# Reading an antibody interface on a J domain

How can an antibody grip a small surface that mixes charged side chains, aromatic rings and an exposed loop? It must cover nonpolar patches while finding partners for the polar groups it buries. The target here is the J domain of the DnaJ protein ERDJ2B from Arabidopsis thaliana, and the binder is an antibody Fv. Every structure and binding verdict below comes from computation, not experiment.

Target: EPFGILGLEPGASDSEIKKAYRRLSIQYHPDKNPDPEANKYFVESIAKAYQALTDPLSRENFEKYG

Starting Fv: VH: EVQLQQSGAELVKPGASVKLSCTASGFTITDASIHWVKQRPEKGLEWIGRILPKYGDTKYDPKFQDKATITADTSSNTAYLQLSSLTSEDTAVYYCAGSGKGSIHYWGQGTTLTVSS VL: DIQMTQSPASLSASVGETVTITCRASGNVYDLLAWYQQKQGKSPQLLVYNADDLKDGVPSRFSGSGSGTQYSLKINSLQPEDFGSYYCQHSFVLPFTFGGGTKLEIK

Co-folded model of the target and the binder:
Amino acid sequence: EPFGILGLEPGASDSEIKKAYRRLSIQYHPDKNPDPEANKYFVESIAKAYQALTDPLSRENFEKYG
Amino acid sequence: EVQLQQSGAELVKPGASVKLSCTASGFTITDASIHWVKQRPEKGLEWIGRILPKYGDTKYDPKFQDKATITADTSSNTAYLQLSSLTSEDTAVYYCAGSGKGSIHYWGQGTTLTVSS
Amino acid sequence: DIQMTQSPASLSASVGETVTITCRASGNVYDLLAWYQQKQGKSPQLLVYNADDLKDGVPSRFSGSGSGTQYSLKINSLQPEDFGSYYCQHSFVLPFTFGGGTKLEIK
């Protein structure tokens, strides 16, 4: 669930989504965190949740199908 | 005031090695990542690699894996780039750069390396 | 590895015009894209990070946009001091590659 992955409530604003993504990037990103499992979580979960909430086609699909 | 001060220009012969330095002031390198970037006029900017000095963790672009070694000395607040088996293709300006707030915000002044017989 | 294709390679424009430089990534970089300006003989300087965040002190005539694999830098009302080279760079996964650059010449 993309809001949950970003630590947000459903209905969070675009600004709140962007801020959450940026904050989590600092924690898990390969330029800040040497742990491969953290980097994997960033790529496979955090970044994809961000895309699901900010890409218009992905957002439309999420809203229609969950 | 944040600064990255790089060592002076180098003129070296093919086959040699060189070690370039990058000393930070205004911040502690263990709070950042230090990147190295190569620039030849006709090739633009090329990312070589980076070190996380807090952890001693290095990562390289594969094309520089056998050419470059990045290290840091946290006691002197200095990062280093060592280049081995120098050829004319290594003639370039080399920049160190430090990240802040998730992206590269600080660049050194660059060090010119000339490899000439 | 993600490759950045930057266009145009060179561009001439007059003071007061608006120009747009583009970068296409070979894979999604999830808005982790920066733009740098490099004036002749100087180090690169950050203009935009995270696709659309303007670095403090950069004039508001600069703006970044885009998502996914397509990103743009727009310069409104071009000024003489904007002459130089521009580079994009992604920071999604290692290696953090740069675009090939755009040389902006002021007529």

H: and L: mark the antibody's heavy and light chains, each numbered sequentially; unprefixed residues are the target's. The site spans a loop containing H29, P30, D31, K32 and P34, and the helices on either side. Each mutant is built from and compared with the baseline, the best design so far.

## Mutant 1

What happens with H:S33->N in CDR-H1 and H:R50->T in CDR-H2?

Result: Predicted affinity is far lower. In the baseline, H:S33 hydrogen-bonds to D31, while H:R50 forms a salt bridge with it and hydrogen-bonds to the P30 backbone. The mutant cannot be placed reliably on the target. Disturbing these loop contacts together may be responsible, but neither swap can be blamed individually.

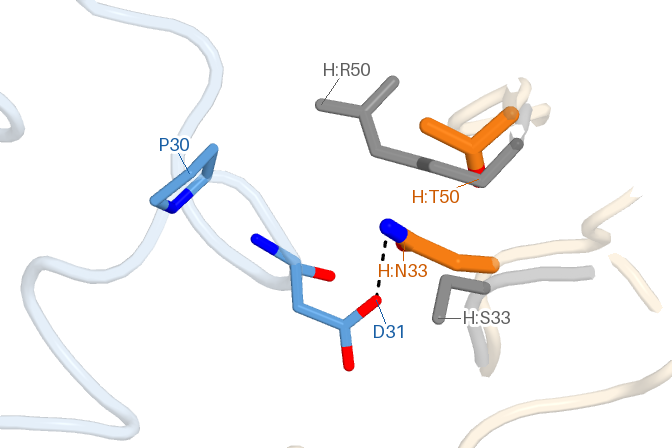
H:S33->N and H:R50->T beside P30 and D31, with old side chains gray, new ones orange and target residues blue. Only one of the repeated predictions is pictured each time, with dashes for its possible hydrogen bonds; only those that persist from model to model count as bonds in the text.

## Mutant 2

How does L:D31->A in CDR-L1 fare?

Result: Predicted affinity is essentially unchanged, and the baseline stays. The aspartate lies against Y50 and hydrogen-bonds to it, whereas alanine only grazes it. That bond seems dispensable, perhaps because water serves the tyrosine equally well.

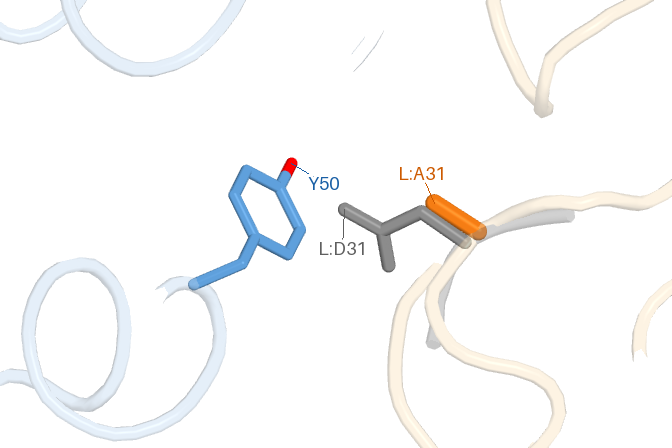
L:D31->A beside Y50.

## Mutant 3

What does H:S103->M in CDR-H3 do?

Result: The predicted effect is positive, and this becomes the baseline. Neither serine nor the longer, nonpolar methionine touches the target consistently, and L:D53 loses its salt bridge to K18. The contacts do not explain the gain.

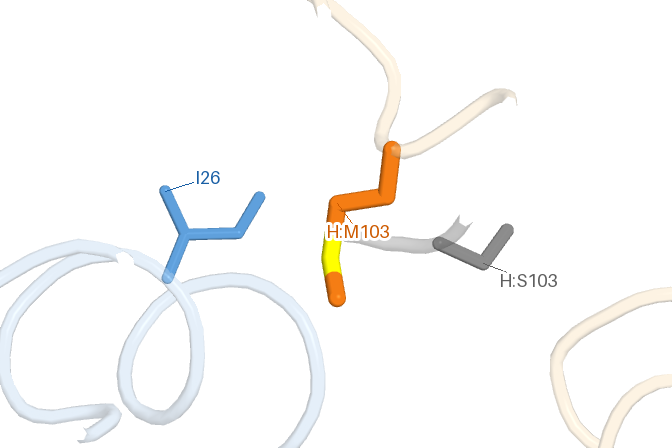
H:S103->M shown with I26.

## Mutant 4

What follows from H:H35->R in CDR-H1 with L:D53->E in CDR-L2?

Result: Predicted affinity is lower, so both swaps are dropped. Arginine replaces histidine's hydrogen bond to D31 with a salt bridge, and glutamate keeps the bridge to R22 while resting against it. These contacts look favorable, but a long arginine may be hard to accommodate near D31, which already pairs with H:R50.

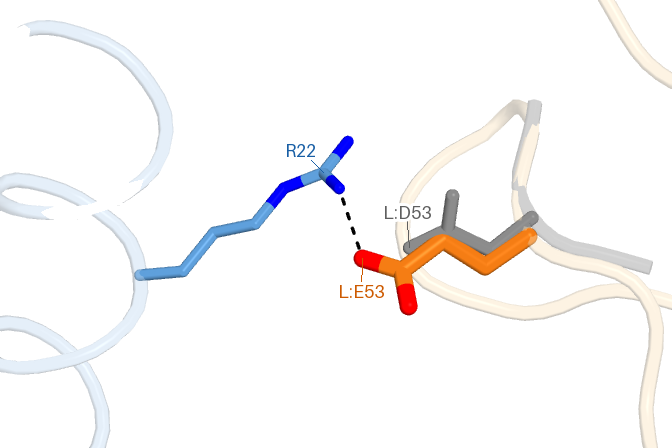
L:D53->E beside R22.

## Mutant 5

How does the interface respond to H:Y55->D in CDR-H2?

Result: The predicted effect is negative. Tyrosine rests against P34, which aspartate hardly reaches. H:R50 also loses its bridge to D31, although hydrogen bonds appear from H:S99 to K32 and from the L:F92 backbone to H29. Proline's nonpolar ring probably suits an aromatic neighbor better than a small charged one.

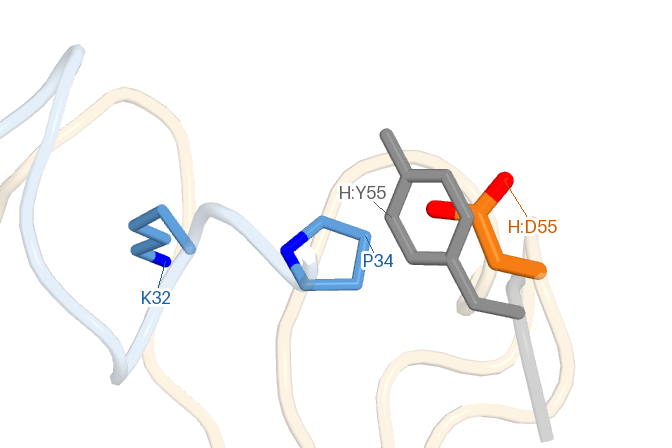
H:Y55->D with K32 and P34.

## Mutant 6

What comes of H:R50->D in CDR-H2?

Result: The predicted effect is about neutral, and arginine is retained. Its bonds to P30 and D31 vanish, leaving a negative charge near D31. H:S33 and H:L52 settle against D31, while L:L94 leaves P30 and L:F96 leaves D31. This rearrangement may compensate, but the tolerance is not clearly explained. Evidently the salt bridge is not essential in this baseline.

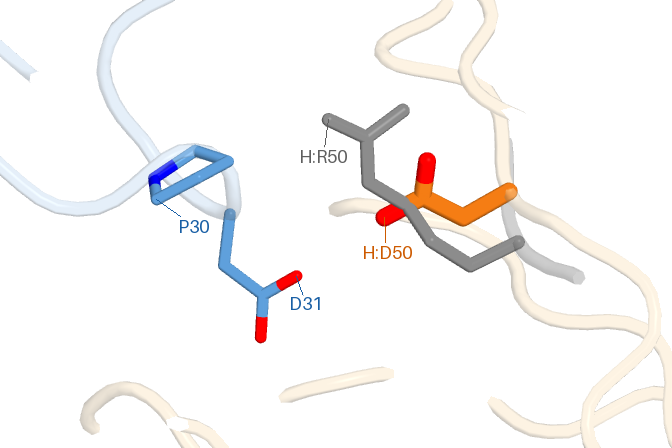
H:R50->D beside P30 and D31.

## Mutant 7

What happens when H:D31->N, H:D57->N, L:D52->A and L:F92->Y are combined?

Result: Predicted affinity is much lower, and no dependable binding arrangement emerges. In the baseline, H:D31 skims K32, H:D57 meets P34, L:D52 pairs with K18, and L:F92 covers F42, V43 and A47. The swaps remove negative charge near lysines and bring a hydroxyl to a nonpolar patch. Either change could hurt, and their effects cannot be separated.

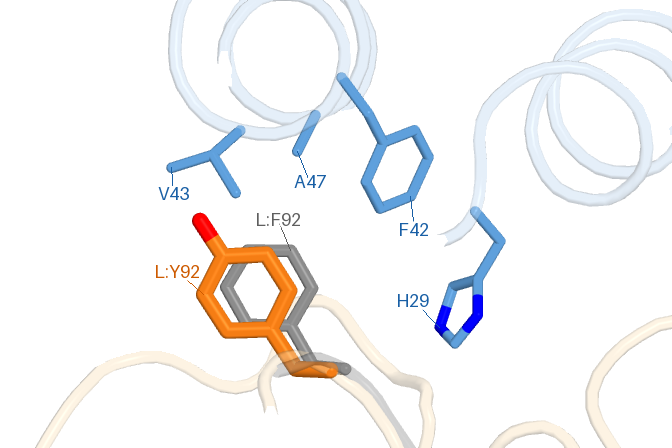
L:F92->Y with H29, F42, V43 and A47.

## Mutant 8

How do L:Y30->W in CDR-L1 and L:F92->K in CDR-L3 fare together?

Result: The predicted effect is strongly negative, and the antibody binds in a different pose. Originally, L:Y30 lies against A47 and Q51, its backbone bonded to Y21, and L:F92 covers the nonpolar patch. Now tryptophan meets R23, and lysine hydrogen-bonds to the G7 backbone. The original site plausibly rejects the larger ring, the added charge, or both.

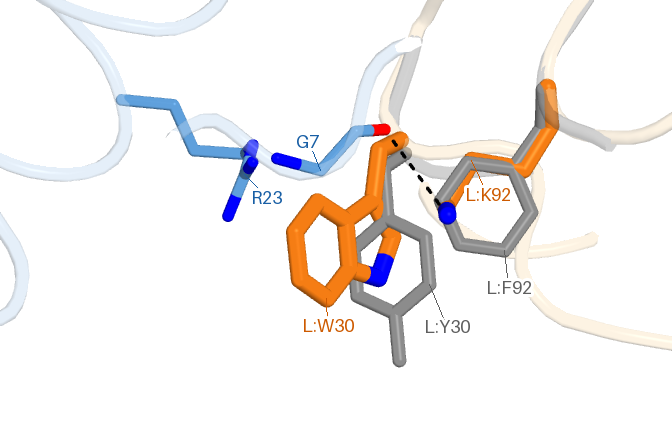
L:Y30->W and L:F92->K with G7 and R23, the old binder laid onto the new pose.

## Mutant 9

What does pairing L:D53->E with L:S91->D in CDR-L3 do?

Result: Predicted affinity is higher, and both swaps enter the baseline. Each preserves its contact: the salt bridge to R22 and the backbone hydrogen bond to H29, respectively. Elsewhere, H:L52 and H:M103 come against D31 and L:N28 hydrogen-bonds to Q51, while L:L94 leaves P30. The gain may reflect a better overall seating. Glutamate's presence here also casts suspicion on H:H35->R in mutant 4.

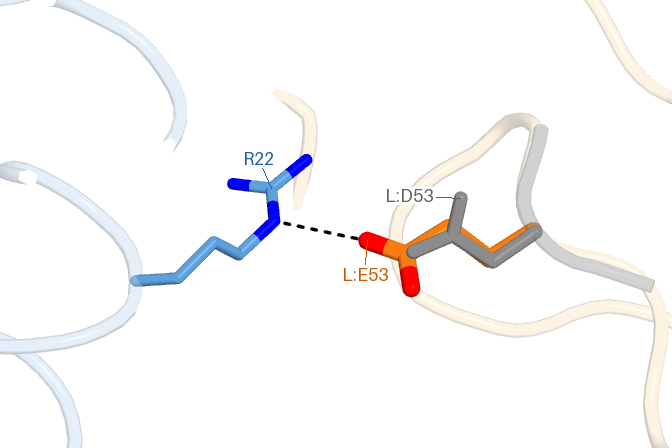
L:D53->E next to R22.

## Mutant 10

What follows from H:G100->R and H:M103->F in CDR-H3, plus L:D91->S and L:V93->I in CDR-L3?

Result: The predicted effect is negative. Glycine brushes K32 and methionine touches D31, but neither replacement holds a lasting contact. Serine keeps the backbone bond to H29, and isoleucine, like valine, only skims V43. New contacts with D31, I26 and P30 come as those of H:L52 with D31 and L:N28 with Q51 disappear. Bulky CDR-H3 side chains may fit poorly, though no swap is isolated.

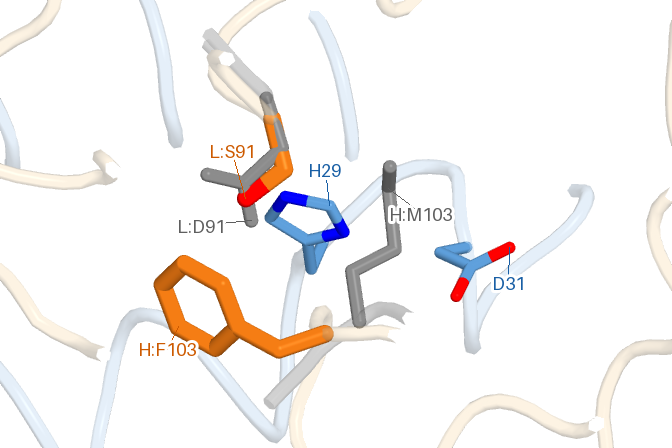
L:D91->S and H:M103->F with H29 and D31.

## Mutant 11

What is the effect of H:G102->D, L:L32->M, L:F92->L and L:F96->Y?

Result: Predicted affinity is higher, and all four swaps are carried forward. L:M32 keeps F42 and also reaches S25. L:L92 gives up A47 but still covers F42 and V43, and its backbone hydrogen-bonds to N39. L:Y96 loses P30, stays against H29 and D31, and gains a hydrogen bond to D31, a natural role for its hydroxyl.

Position H:102 has no persistent target contact before or after. However, H:M103 now meets H29, H:S33 rests against D31, and the H:G100 backbone bonds to K32. The loop seems more snugly enclosed, with the credit belonging to the set.

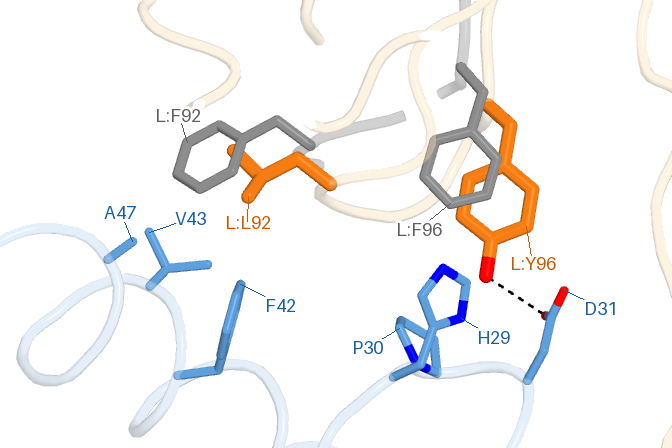
L:F92->L and L:F96->Y with H29, P30, D31, F42, V43 and A47.

## Mutant 12

How does the design respond to H:K101->E, H:M103->S, L:M32->L and L:L92->F?

Result: Predicted affinity is sharply lower. H:E101 leans on I26, where lysine only brushes I26 and K32. Serine loses methionine's hold on I26, H29, D31 and K32. L:L32 drops S25, and L:F92 regains A47 but loses the N39 bond. Light-chain contacts with H29, K48 and Q51 also weaken. Removing methionine probably contributes, since the opposite swap helps on its own in mutant 3.

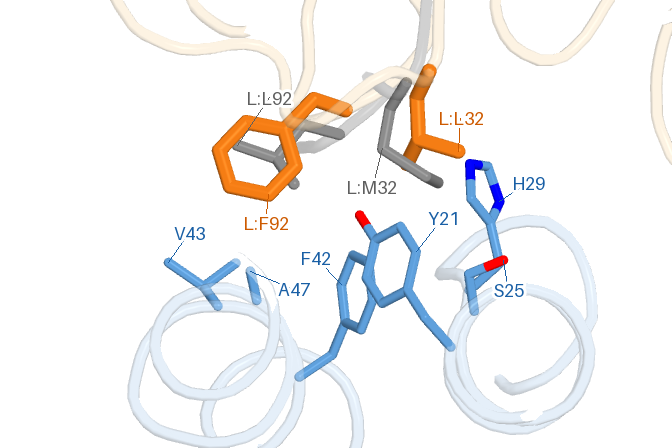
L:L92->F and L:M32->L with Y21, S25, H29, F42, V43 and A47.

## Mutant 13

What comes of H:R50->E together with L:Y30->W?

Result: The predicted effect is severely negative, with no trustworthy pose. Glutamate replaces the arginine that holds P30 and D31, and tryptophan replaces the tyrosine that meets Y21, A47, K48 and Q51. An acid at H:50 is tolerated in mutant 6, while L:W30 also features in mutant 8. That makes tryptophan a suspect, although it is never tested alone.

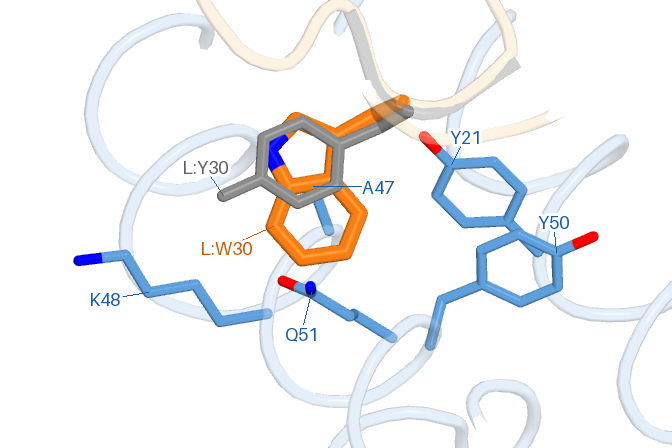
L:Y30->W with Y21, A47, K48, Y50 and Q51, the mutant laid onto the earlier design's pose.

## Mutant 14

What do L:M32->L, L:D91->S, L:L92->F and L:Y96->F do together?

Result: Restoring these starting residues leaves predicted affinity lower. The S25 contact and the hydrogen bonds to N39 and D31 disappear. L:D91, which in this baseline also engages H29 through its side chain, gives way to a serine with only the backbone bond. H:S33 leaves D31. Contacts gained with A47 and K32 apparently cannot compensate, which supports the baseline's light-chain residues as a group.

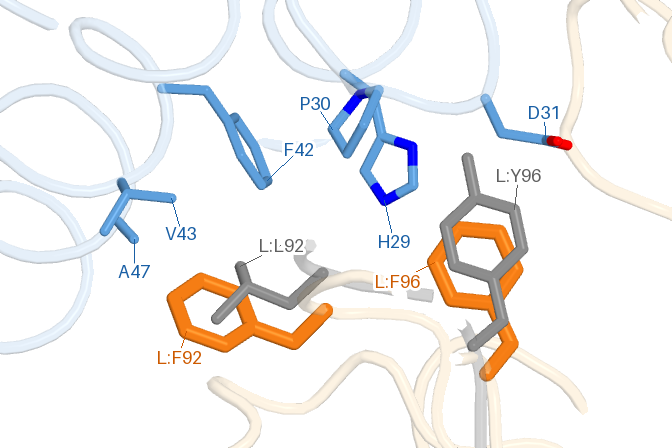
L:L92->F and L:Y96->F with H29, P30, D31, F42, V43 and A47.

## Mutant 15

How do H:L52->D, L:E53->I, L:L92->I and L:V93->L fare?

Result: Predicted affinity is far lower. Aspartate loses leucine's contact with P34 and scarcely meets D31, while L:I53 cannot keep the R22 salt bridge. The CDR-L3 swaps leave their contacts with N39, F42 and V43 as they are. D31 gains other hydrogen bonds but loses its bridge to H:R50, and H:G100 and H:M103 release K32. The first two swaps are the likelier causes, as each mismatches its partner's chemistry.

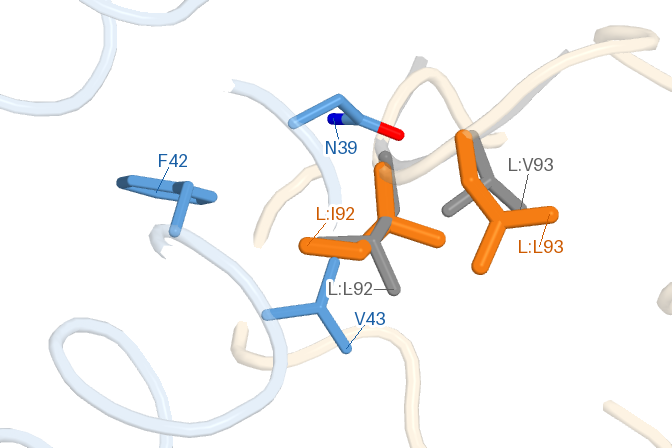
L:L92->I and L:V93->L with N39, F42 and V43.

## What this target wants

Mutant 11 is the best design overall, with a confidently modelled interface and much higher predicted affinity than the start. It carries H:G102->D, H:S103->M, L:L32->M, L:D53->E, L:S91->D, L:F92->L and L:F96->Y.

Final Fv: VH: EVQLQQSGAELVKPGASVKLSCTASGFTITDASIHWVKQRPEKGLEWIGRILPKYGDTKYDPKFQDKATITADTSSNTAYLQLSSLTSEDTAVYYCAGSGKDMIHYWGQGTTLTVSS VL: DIQMTQSPASLSASVGETVTITCRASGNVYDMLAWYQQKQGKSPQLLVYNADELKDGVPSRFSGSGSGTQYSLKINSLQPEDFGSYYCQHDLVLPYTFGGGTKLEIK

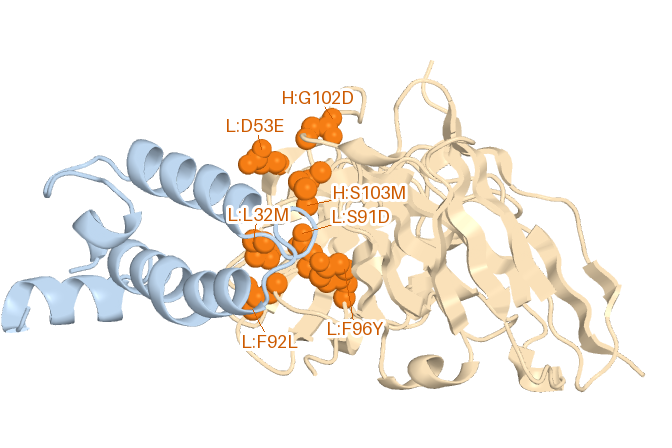
The whole final complex, with the target pale blue, the binder pale orange and side chains that differ from the start as orange spheres.

The predictions favor enclosing the target's loop. D31 takes hydrogen bonds from H:H35 and L:Y96, H29 pairs with L:D91, flexible H:M103 lies along the loop, and H:L52 and H:Y55 offer nonpolar surface to P34. H:R50 complements D31, although its salt bridge is replaceable in one test, as is the bond from L:D31 to Y50.

On the helices, they favor acids at L:52 and L:53 facing K18 and R22, flexible nonpolar side chains at L:32 and L:92 against F42 and V43, and tyrosine at L:30. Most of these preferences are inferred from combined swaps. With that caution, the predictions argue against acids at H:52 or H:55, extra bulk at H:35, H:100 or L:30, polar groups at L:92, and removing the acids that face the basic helix.